The target is a lipoprotein from Enterobacterales.

Target sequence: MKKIMIALSLSLLAGCVDMGRVGLHPETKTAYFDGHPYQVESCLTKAAQDRRLYLEQDDPLPNGGKRFNLMQDNETAAWVEIEKFNHHQTSATFYYDPKASDISASVSAMISACKTSR

Starting binder sequence: NPEENLSPYDRFIDYLVKKIANQIARIAKALRDGKADDEEYRKKLKSALATYISYLRELLSDTSNPSIRARIITLITIAEALIA

Modelled complex:
């Protein structure tokens, strides 16, 4: 019993460090949105849920911006940074495996959905 | 460091290295505290360290940032000592 629980914990440690589908050489995509970071976070959260993904908050940026794991079935599919760009705009930067066409398409769709929001 | 305005890619590497460092620290604690008296458990912990060393070596080749490189080299050294 204890051996099985300990082995499962180790498997999660080895498999759960943000190495899932992001990989070591991600593509970087930055999008700019009108509005406050909270508005962009709210929109991207909804857009992710619509695509069976979810944002899991992680340690913030040193400048106070927010970081998220974009999760698919408890696997990290992308990293997301949301931070103030200027007085009226917010930037979101996505890091994902360029070979993961499903994640690339989802990221593009999330960006598009939140740029058309009023 | 006032000049360390990292590029997005270097920010990615820096953040990933910090996450790996946390995992190495957890493994080191488990090995130190005797929770690894099970031979199979110790073997799995050391296997995870070897995987992280492999990741760190790959990341080392991808950045020229001196601060990030120094942290990567330190972590490789620590992880190798824990395997030994």
């Amino acid at each position: 019993m204890k051996k099985i629980m300990i082995a499962l914990s180790l498997s999660l440690l080895a498999g759960c460090v943000d190495m899932g589908r992001v990989g070591l050489h991600p593509e970087t995509k930055t999008a700019y949105f009108d509005g406050h970071p909270y508005q962009v976070e709210s929109c991207l959260t909804k857009a992710a849920q619509d695509r069976r993904l979810y944002l899991e908050q992680d340690d913030p940026l040193p400048n106070g911006g927010k970081r998220f794991n974009l999760m698919q079935d408890n696997e990290t599919a992308a990293w997301v940074e949301i931070e103030k760009f200027n007085h009226h705009q917010t930037s979101a930067t996505f890091y994902y495996d360029p070979k993961a066409s499903d994640i690339s398409a989802s990221v593009s769709a999330m960006i598009s959905a939140c740029k058309t929001s009023r | 460091n006032p000049e360390e305005n990292l590029s997005p890619y270097d920010r990615f590497i820096d953040y990933l290295v910090k996450k790996i460092a946390n995992q190495i620290a957890r493994i080191a604690k488990a090995l130190r505290d005797g929770k690894a008296d099970d031979e199979e458990y110790r073997k799995k912990l050391k296997s995870a360290l070897a995987t992280y060393i492999s990741y760190l070596r790959e990341l080392l080749s991808d950045t020229s940032n001196p601060s990030i490189r120094a942290r990567i080299i330190t972590l490789i050294t620590i992880a190798e000592a824990l395997i030994a």

Every structure described here, and every gain, loss or lack of change, is a computational estimate rather than a measurement.

The first step swaps R to N at position 11, in the binder's first helix, and predicted affinity decreases. R11 forms salt bridges with E81 and E83 on the target's strands and lies against target L61, though it also sits near the like-charged target R67. Asparagine is neutral and much shorter, so it probably cannot serve those acids. The variant has no reliable placement on the target.

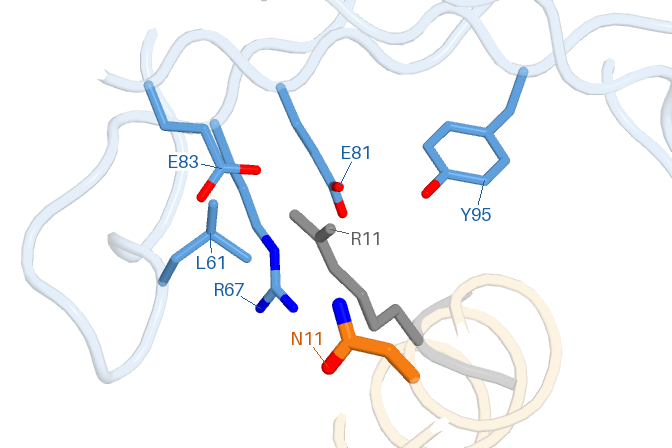
R to N at position 11 beside target L61, R67, E81 and E83, with the old side chain gray, the new one orange and target residues blue. Throughout, dashed lines are the polar contacts of just the one model drawn; a bond that most other predictions lack is treated as absent in the text.

The next step combines Y to W at position 15 with Q to M at position 23, both in the first helix, and is predicted to be neutral. Like the tyrosine, W15 hydrogen bonds to target D58 and rests against target D58, R67 and W79, and its larger ring also reaches E81. Residue 23 trades target V17 for L13. The added contact brings no net benefit, and neither swap is kept.

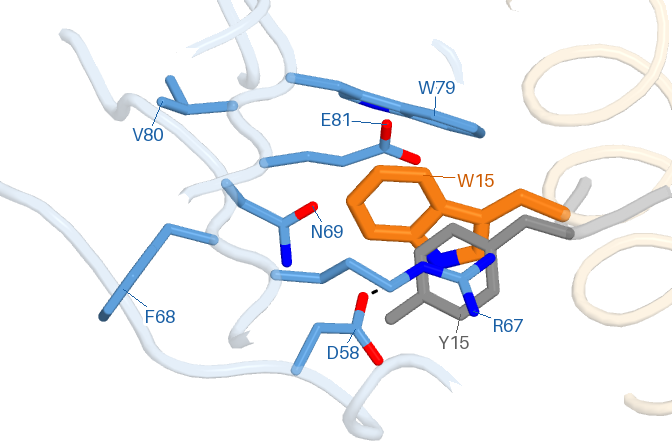
Y to W at position 15, with target D58, R67, W79 and E81.

Swapping R to I at position 11 is predicted to be deleterious, and the binder's orientation becomes uncertain. Isoleucine could in principle pack against target L61, but it offers nothing to the carboxylates of E81 and E83. Hydrophobicity alone seems a poor substitute for arginine's charge.

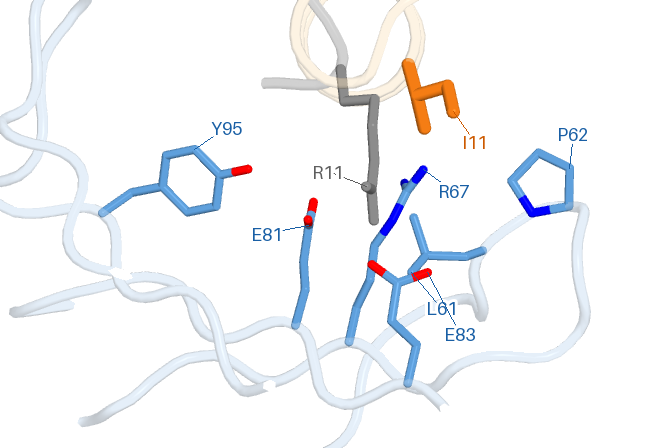
R to I at position 11, with target L61, R67, E81 and E83.

With Y to I at position 15 and L to M at position 16, predicted affinity increases. I15 gives up the tyrosine's hydrogen bond and packing with target D58 but still sits against target R67 and W79. M16 touches target M19 and W79, as the leucine did. Binder K19 now lies near target R67, a like-charge pairing that would not be expected to help. The contacts do not explain the gain, and neither swap can take the credit alone, but the hydrogen bond from position 15 appears dispensable. Both swaps carry forward in the best design so far.

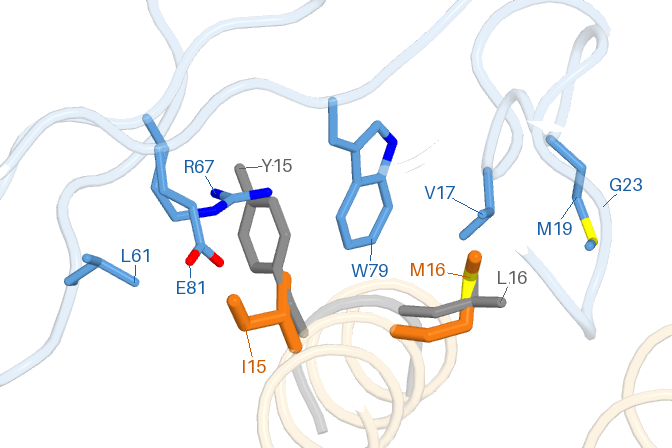
Y to I at position 15 and L to M at position 16, with target M19, R67 and W79.

Next come F to M at position 12 and, in the second helix, L to I at position 45. The predicted effect is strongly negative, with no dependable model of the complex. F12 nestles among target V22, L24, P26, W79 and Y95, where a loop meets the strands, whereas binder L45 only grazes target L13. Losing the flat, rigid ring from that hydrophobic pocket is the likelier cause, though the swaps are not separated.

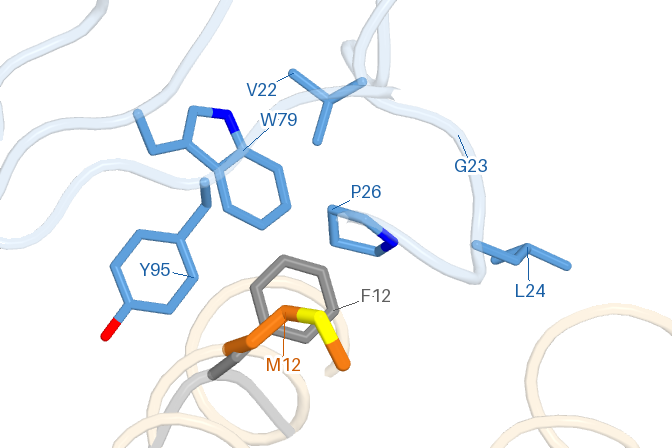
F to M at position 12, with target V22, L24, P26, W79 and Y95.

Pairing F to Y at position 12 with D to N at position 38 is predicted to destabilize the complex severely, leaving its arrangement unresolved. D38, in a binder loop, hardly meets target I6, so suspicion falls on position 12 again. Tyrosine keeps the ring but adds a hydroxyl, which may lack room or a hydrogen-bonding partner in the pocket.

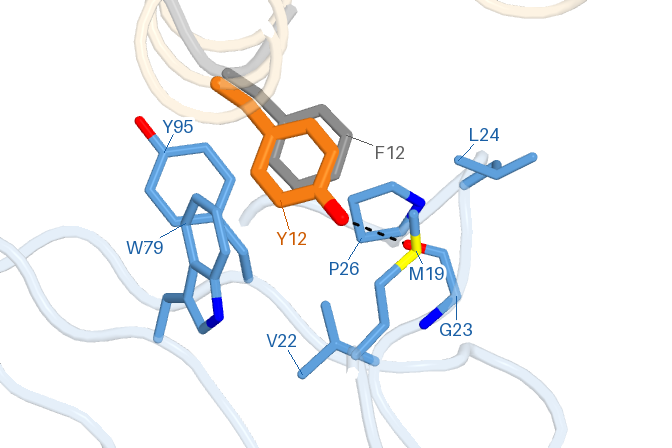
F to Y at position 12, with target V22, L24, P26, W79 and Y95.

A single swap in the second helix, Y to W at position 55, is predicted to be beneficial. The tyrosine lies against target M19 and L24, and the tryptophan keeps both while extending to V17. Its broader ring plausibly covers more of this hydrophobic loop, enough to outweigh binder E58 losing its packing against target H25. W55 joins the best design so far.

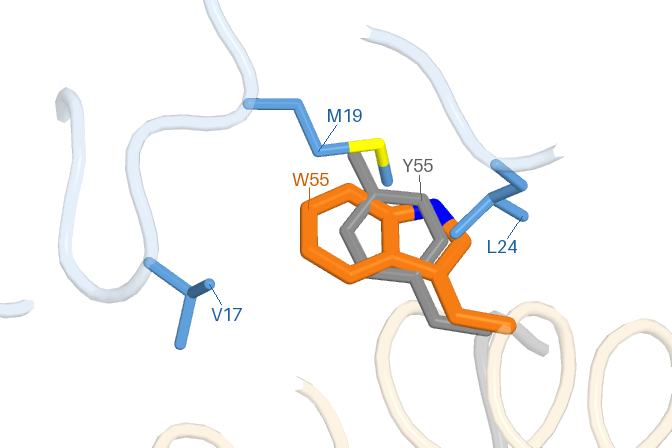
Y to W at position 55, with target V17, M19 and L24.

Predicted affinity decreases sharply with R to D at position 11 and L to M at position 59, and no clear binding mode emerges. Aspartate would put a negative charge beside target E81 and E83, turning attraction into repulsion. That could account for the loss, and it obscures whether methionine can replace binder L59 against target L24.

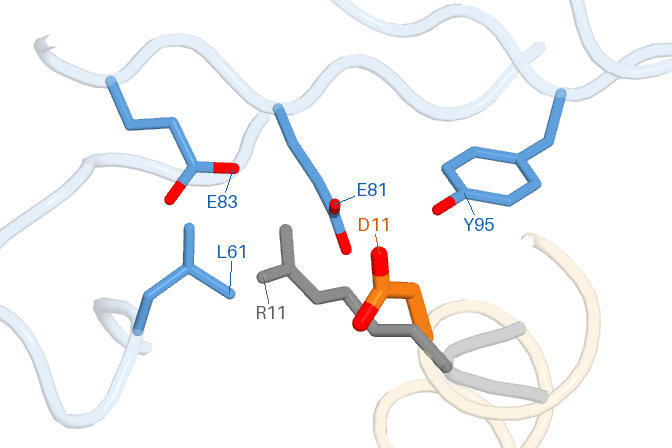
R to D at position 11, with target L61, E81, E83 and Y95.

On its own, R to V at position 11 is far inferior by the score. The binder again lacks a trustworthy position. Short, branched and uncharged, valine cannot reproduce the salt bridges to target E81 and E83, which fits the earlier result with isoleucine.

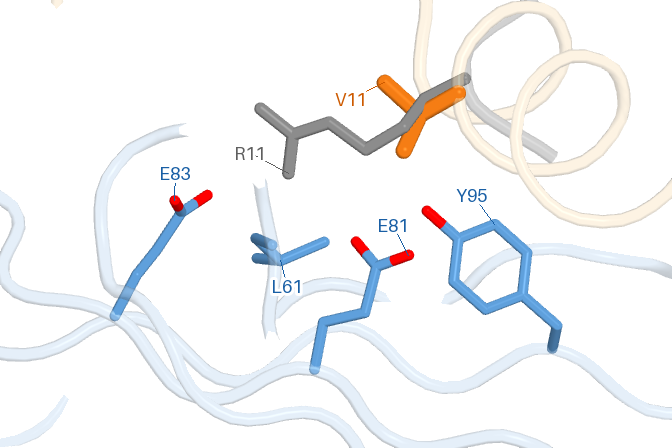
R to V at position 11, with target L61, E81, E83 and Y95.

The following step swaps M to E at position 16 and R to Y at position 26, and is predicted to be highly deleterious. In the best design so far, M16 leans on target W79, while binder R26 has no lasting contact with the target. The variant cannot be placed reliably. Burying a carboxylate against the tryptophan is a plausible cost, although the new tyrosine may contribute too.

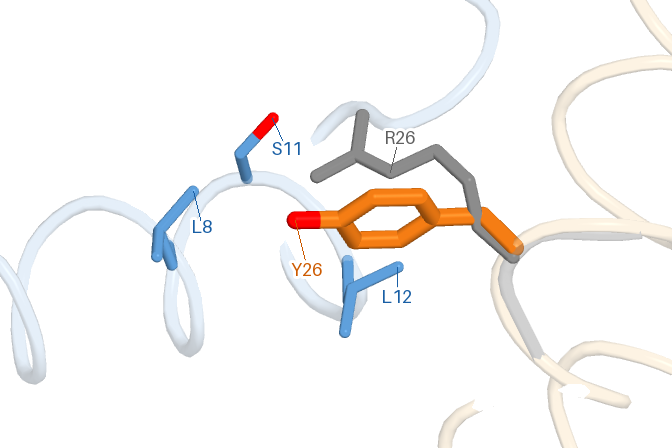
R to Y at position 26, with the variant laid onto the earlier design's pose near target L8, S11 and L12.

For F to W at position 12 together with I to L at position 15, the predicted effect is large and negative, and the docking is uncertain. Tryptophan may be too bulky for the pocket that holds F12, and leucine would present a different shape to target R67 and W79. Both binder positions touch W79, so either swap could be responsible.

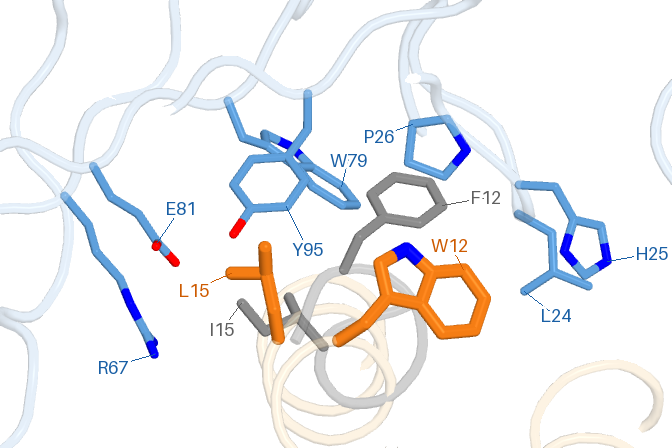
F to W at position 12 and I to L at position 15, with target L24, P26, R67, W79 and Y95.

Combining R to Y at position 11 with Y to A at position 41 makes predicted affinity decrease steeply. Here the modelled contacts can be followed. Y11 hydrogen bonds to target E81 and packs against E81 and Y95, but the salt bridges and the L61 contact disappear. Binder P8 also loses its packing on target T28 and Y95 and its backbone hydrogen bond to Y95. Residue 41, in the second helix, only brushes the target before and after. The tyrosine at 11 therefore seems both to replace the charge poorly and to unsettle the start of the first helix.

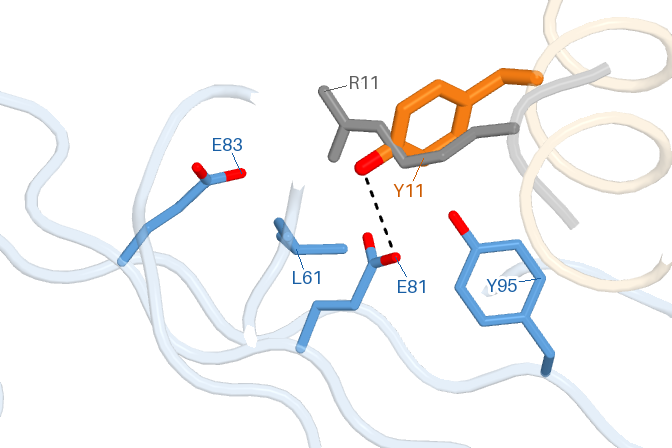
R to Y at position 11, with target L61, E81, E83 and Y95.

Swapping I to D at position 15 and K to Y at position 44 is predicted to destabilize the complex greatly, and no convincing pose remains. Binder K44 has no persistent target contact to lose, whereas I15 covers target R67 and W79. Aspartate might seem a partner for R67, but it would remove nonpolar packing and bring a negative charge near target E81, which may be the greater cost.

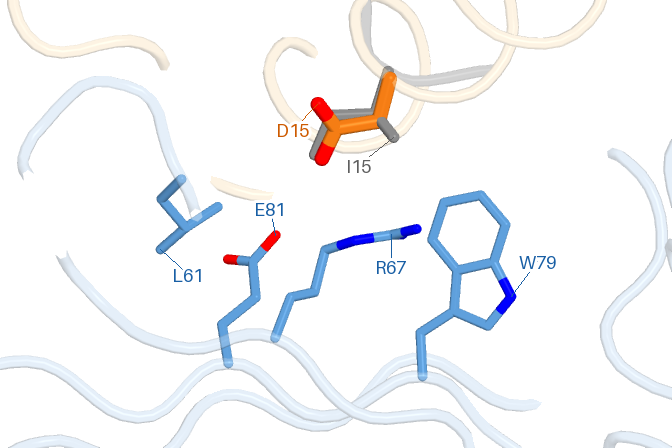
I to D at position 15, with target L61, R67, W79 and E81.

With M to K at position 16 and D to L at position 62, the design is much inferior by the score, and its placement is in doubt. Lysine puts a charge where methionine meets target W79, and leucine cannot make the hydrogen bond from binder D62 to target H25. Either could matter. Alongside the glutamate result, this suggests that position 16 prefers an uncharged side chain.

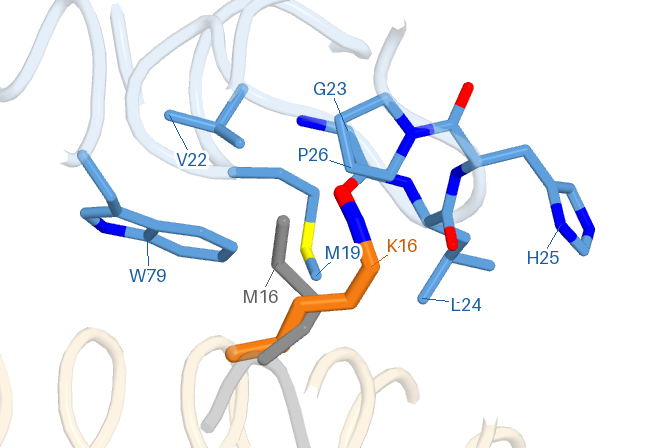
M to K at position 16, with target M19, V22, L24 and W79.

Predicted affinity increases when Y to M at position 9 accompanies Y to H at position 41. M9, early in the first helix, retains the packing against target P26 but loses the tyrosine's hydrogen bond to the target L24 backbone. Residue 41 goes from skimming target S9 to having no regular contact, and binder R11 gains packing against target E81. A better-seated arginine might help, but the contacts give no firm explanation and do not single out either swap. Both enter the best design so far.

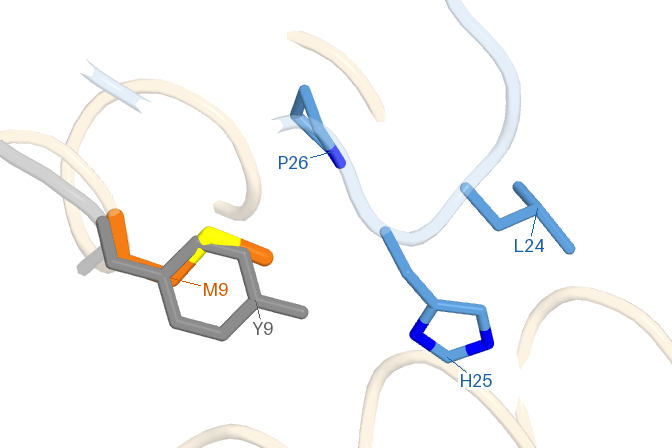
Y to M at position 9, with target L24, H25 and P26.

Changing L to V at position 59 leaves predicted affinity essentially unchanged. The smaller side chain still reaches target L24. Elsewhere, binder F12 picks up target M19 and binder E58 regains its packing on target H25, while binder M16 loses target W79. These shifts may offset one another, and the leucine stays.

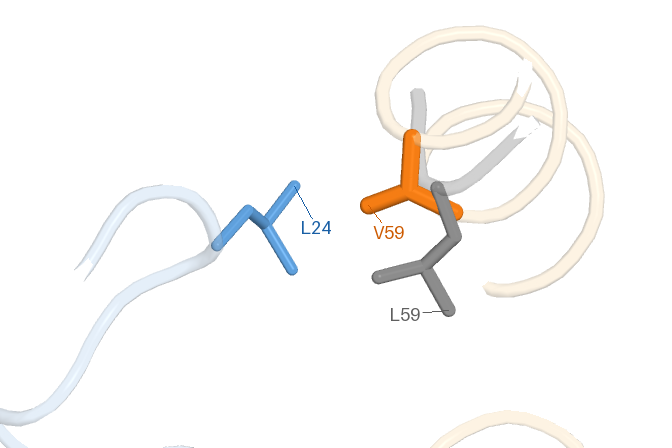
L to V at position 59, with target L24.

The swap of R to Q at position 11 has a strongly negative predicted effect, with no well-defined complex. Glutamine is fairly long and can donate hydrogen bonds, but it is shorter than arginine and uncharged. Polarity alone apparently does not satisfy target E81 and E83.

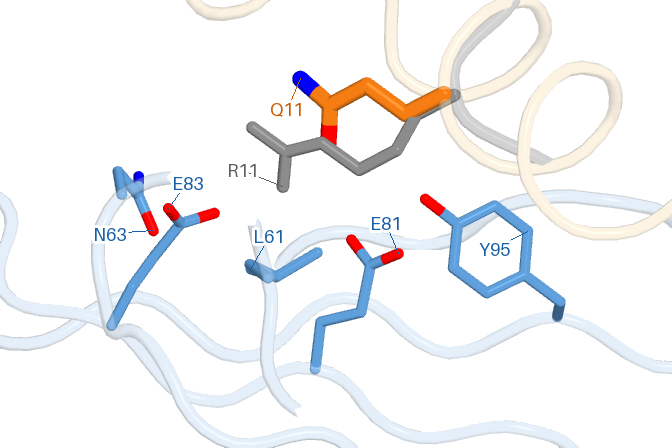
R to Q at position 11, with the variant laid onto the earlier design's pose beside target L61, E81, E83 and Y95.

Another step joins E to L at position 3 with R to Q at position 11, and is predicted to be very deleterious. E3, in the binder's opening loop, makes only glancing contact with target P62. The pose is again unreliable, and since glutamine alone already gives a large loss, the leucine evidently does not rescue it.

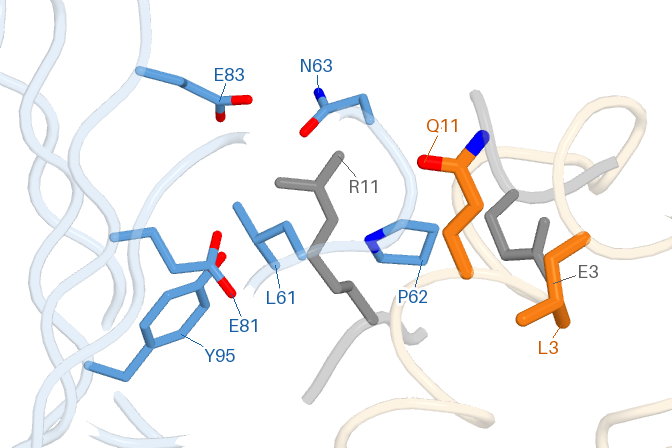
E to L at position 3 and R to Q at position 11, with target L61, P62, E81 and E83.

The best design overall carries M9, I15, M16, H41 and W55. It is far superior to the starting binder by the score, and its interface is modelled with confidence.

Final binder sequence: NPEENLSPMDRFIDIMVKKIANQIARIAKALRDGKADDEEHRKKLKSALATYISWLRELLSDTSNPSIRARIITLITIAEALIA

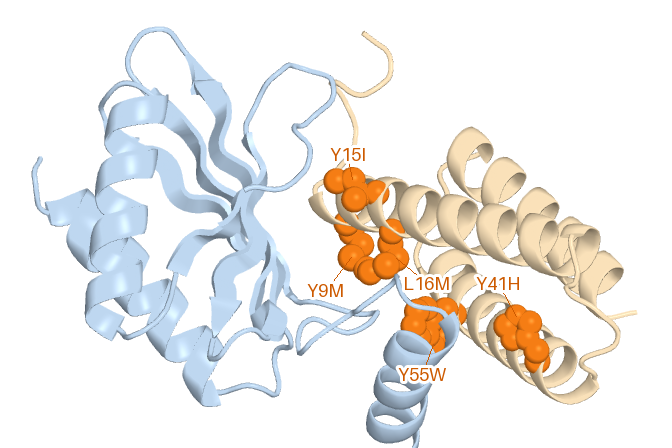
The whole final complex, with the target pale blue, the binder pale orange and the side chains that differ from the start as orange spheres.

Against this target, the predictions favor a first helix that pairs a positive charge with close-fitting hydrophobic side chains. Arginine at binder position 11, bridging target E81 and E83, has the clearest support, since neutral polar, aliphatic, aromatic and acidic replacements all fare worse. Phenylalanine is favored at position 12, in the pocket of target V22, L24, P26, W79 and Y95, although its alternatives appear only alongside other swaps. Around target W79, the preferred pair is isoleucine at 15 and methionine at 16. Binder P8 rests on target T28, T93 and Y95, M9 covers target P26, and K19 forms a salt bridge with target D58.

On the second helix, the predictions favor a broad aromatic side chain, tryptophan, at position 55 over target V17, M19 and L24, with leucine or valine at 59 against L24. Binder Y52 adds packing on target V17, and E58 and D62 hydrogen bond to target H25, though their individual worth is untested. The changes to avoid are removing the arginine at 11 and, less certainly, reshaping the ring at 12, placing an acid at 15 or putting either charge at 16. Tyrosine hydrogen bonds from positions 9 and 15 need not be preserved, as predicted affinity increases in the steps that give them up.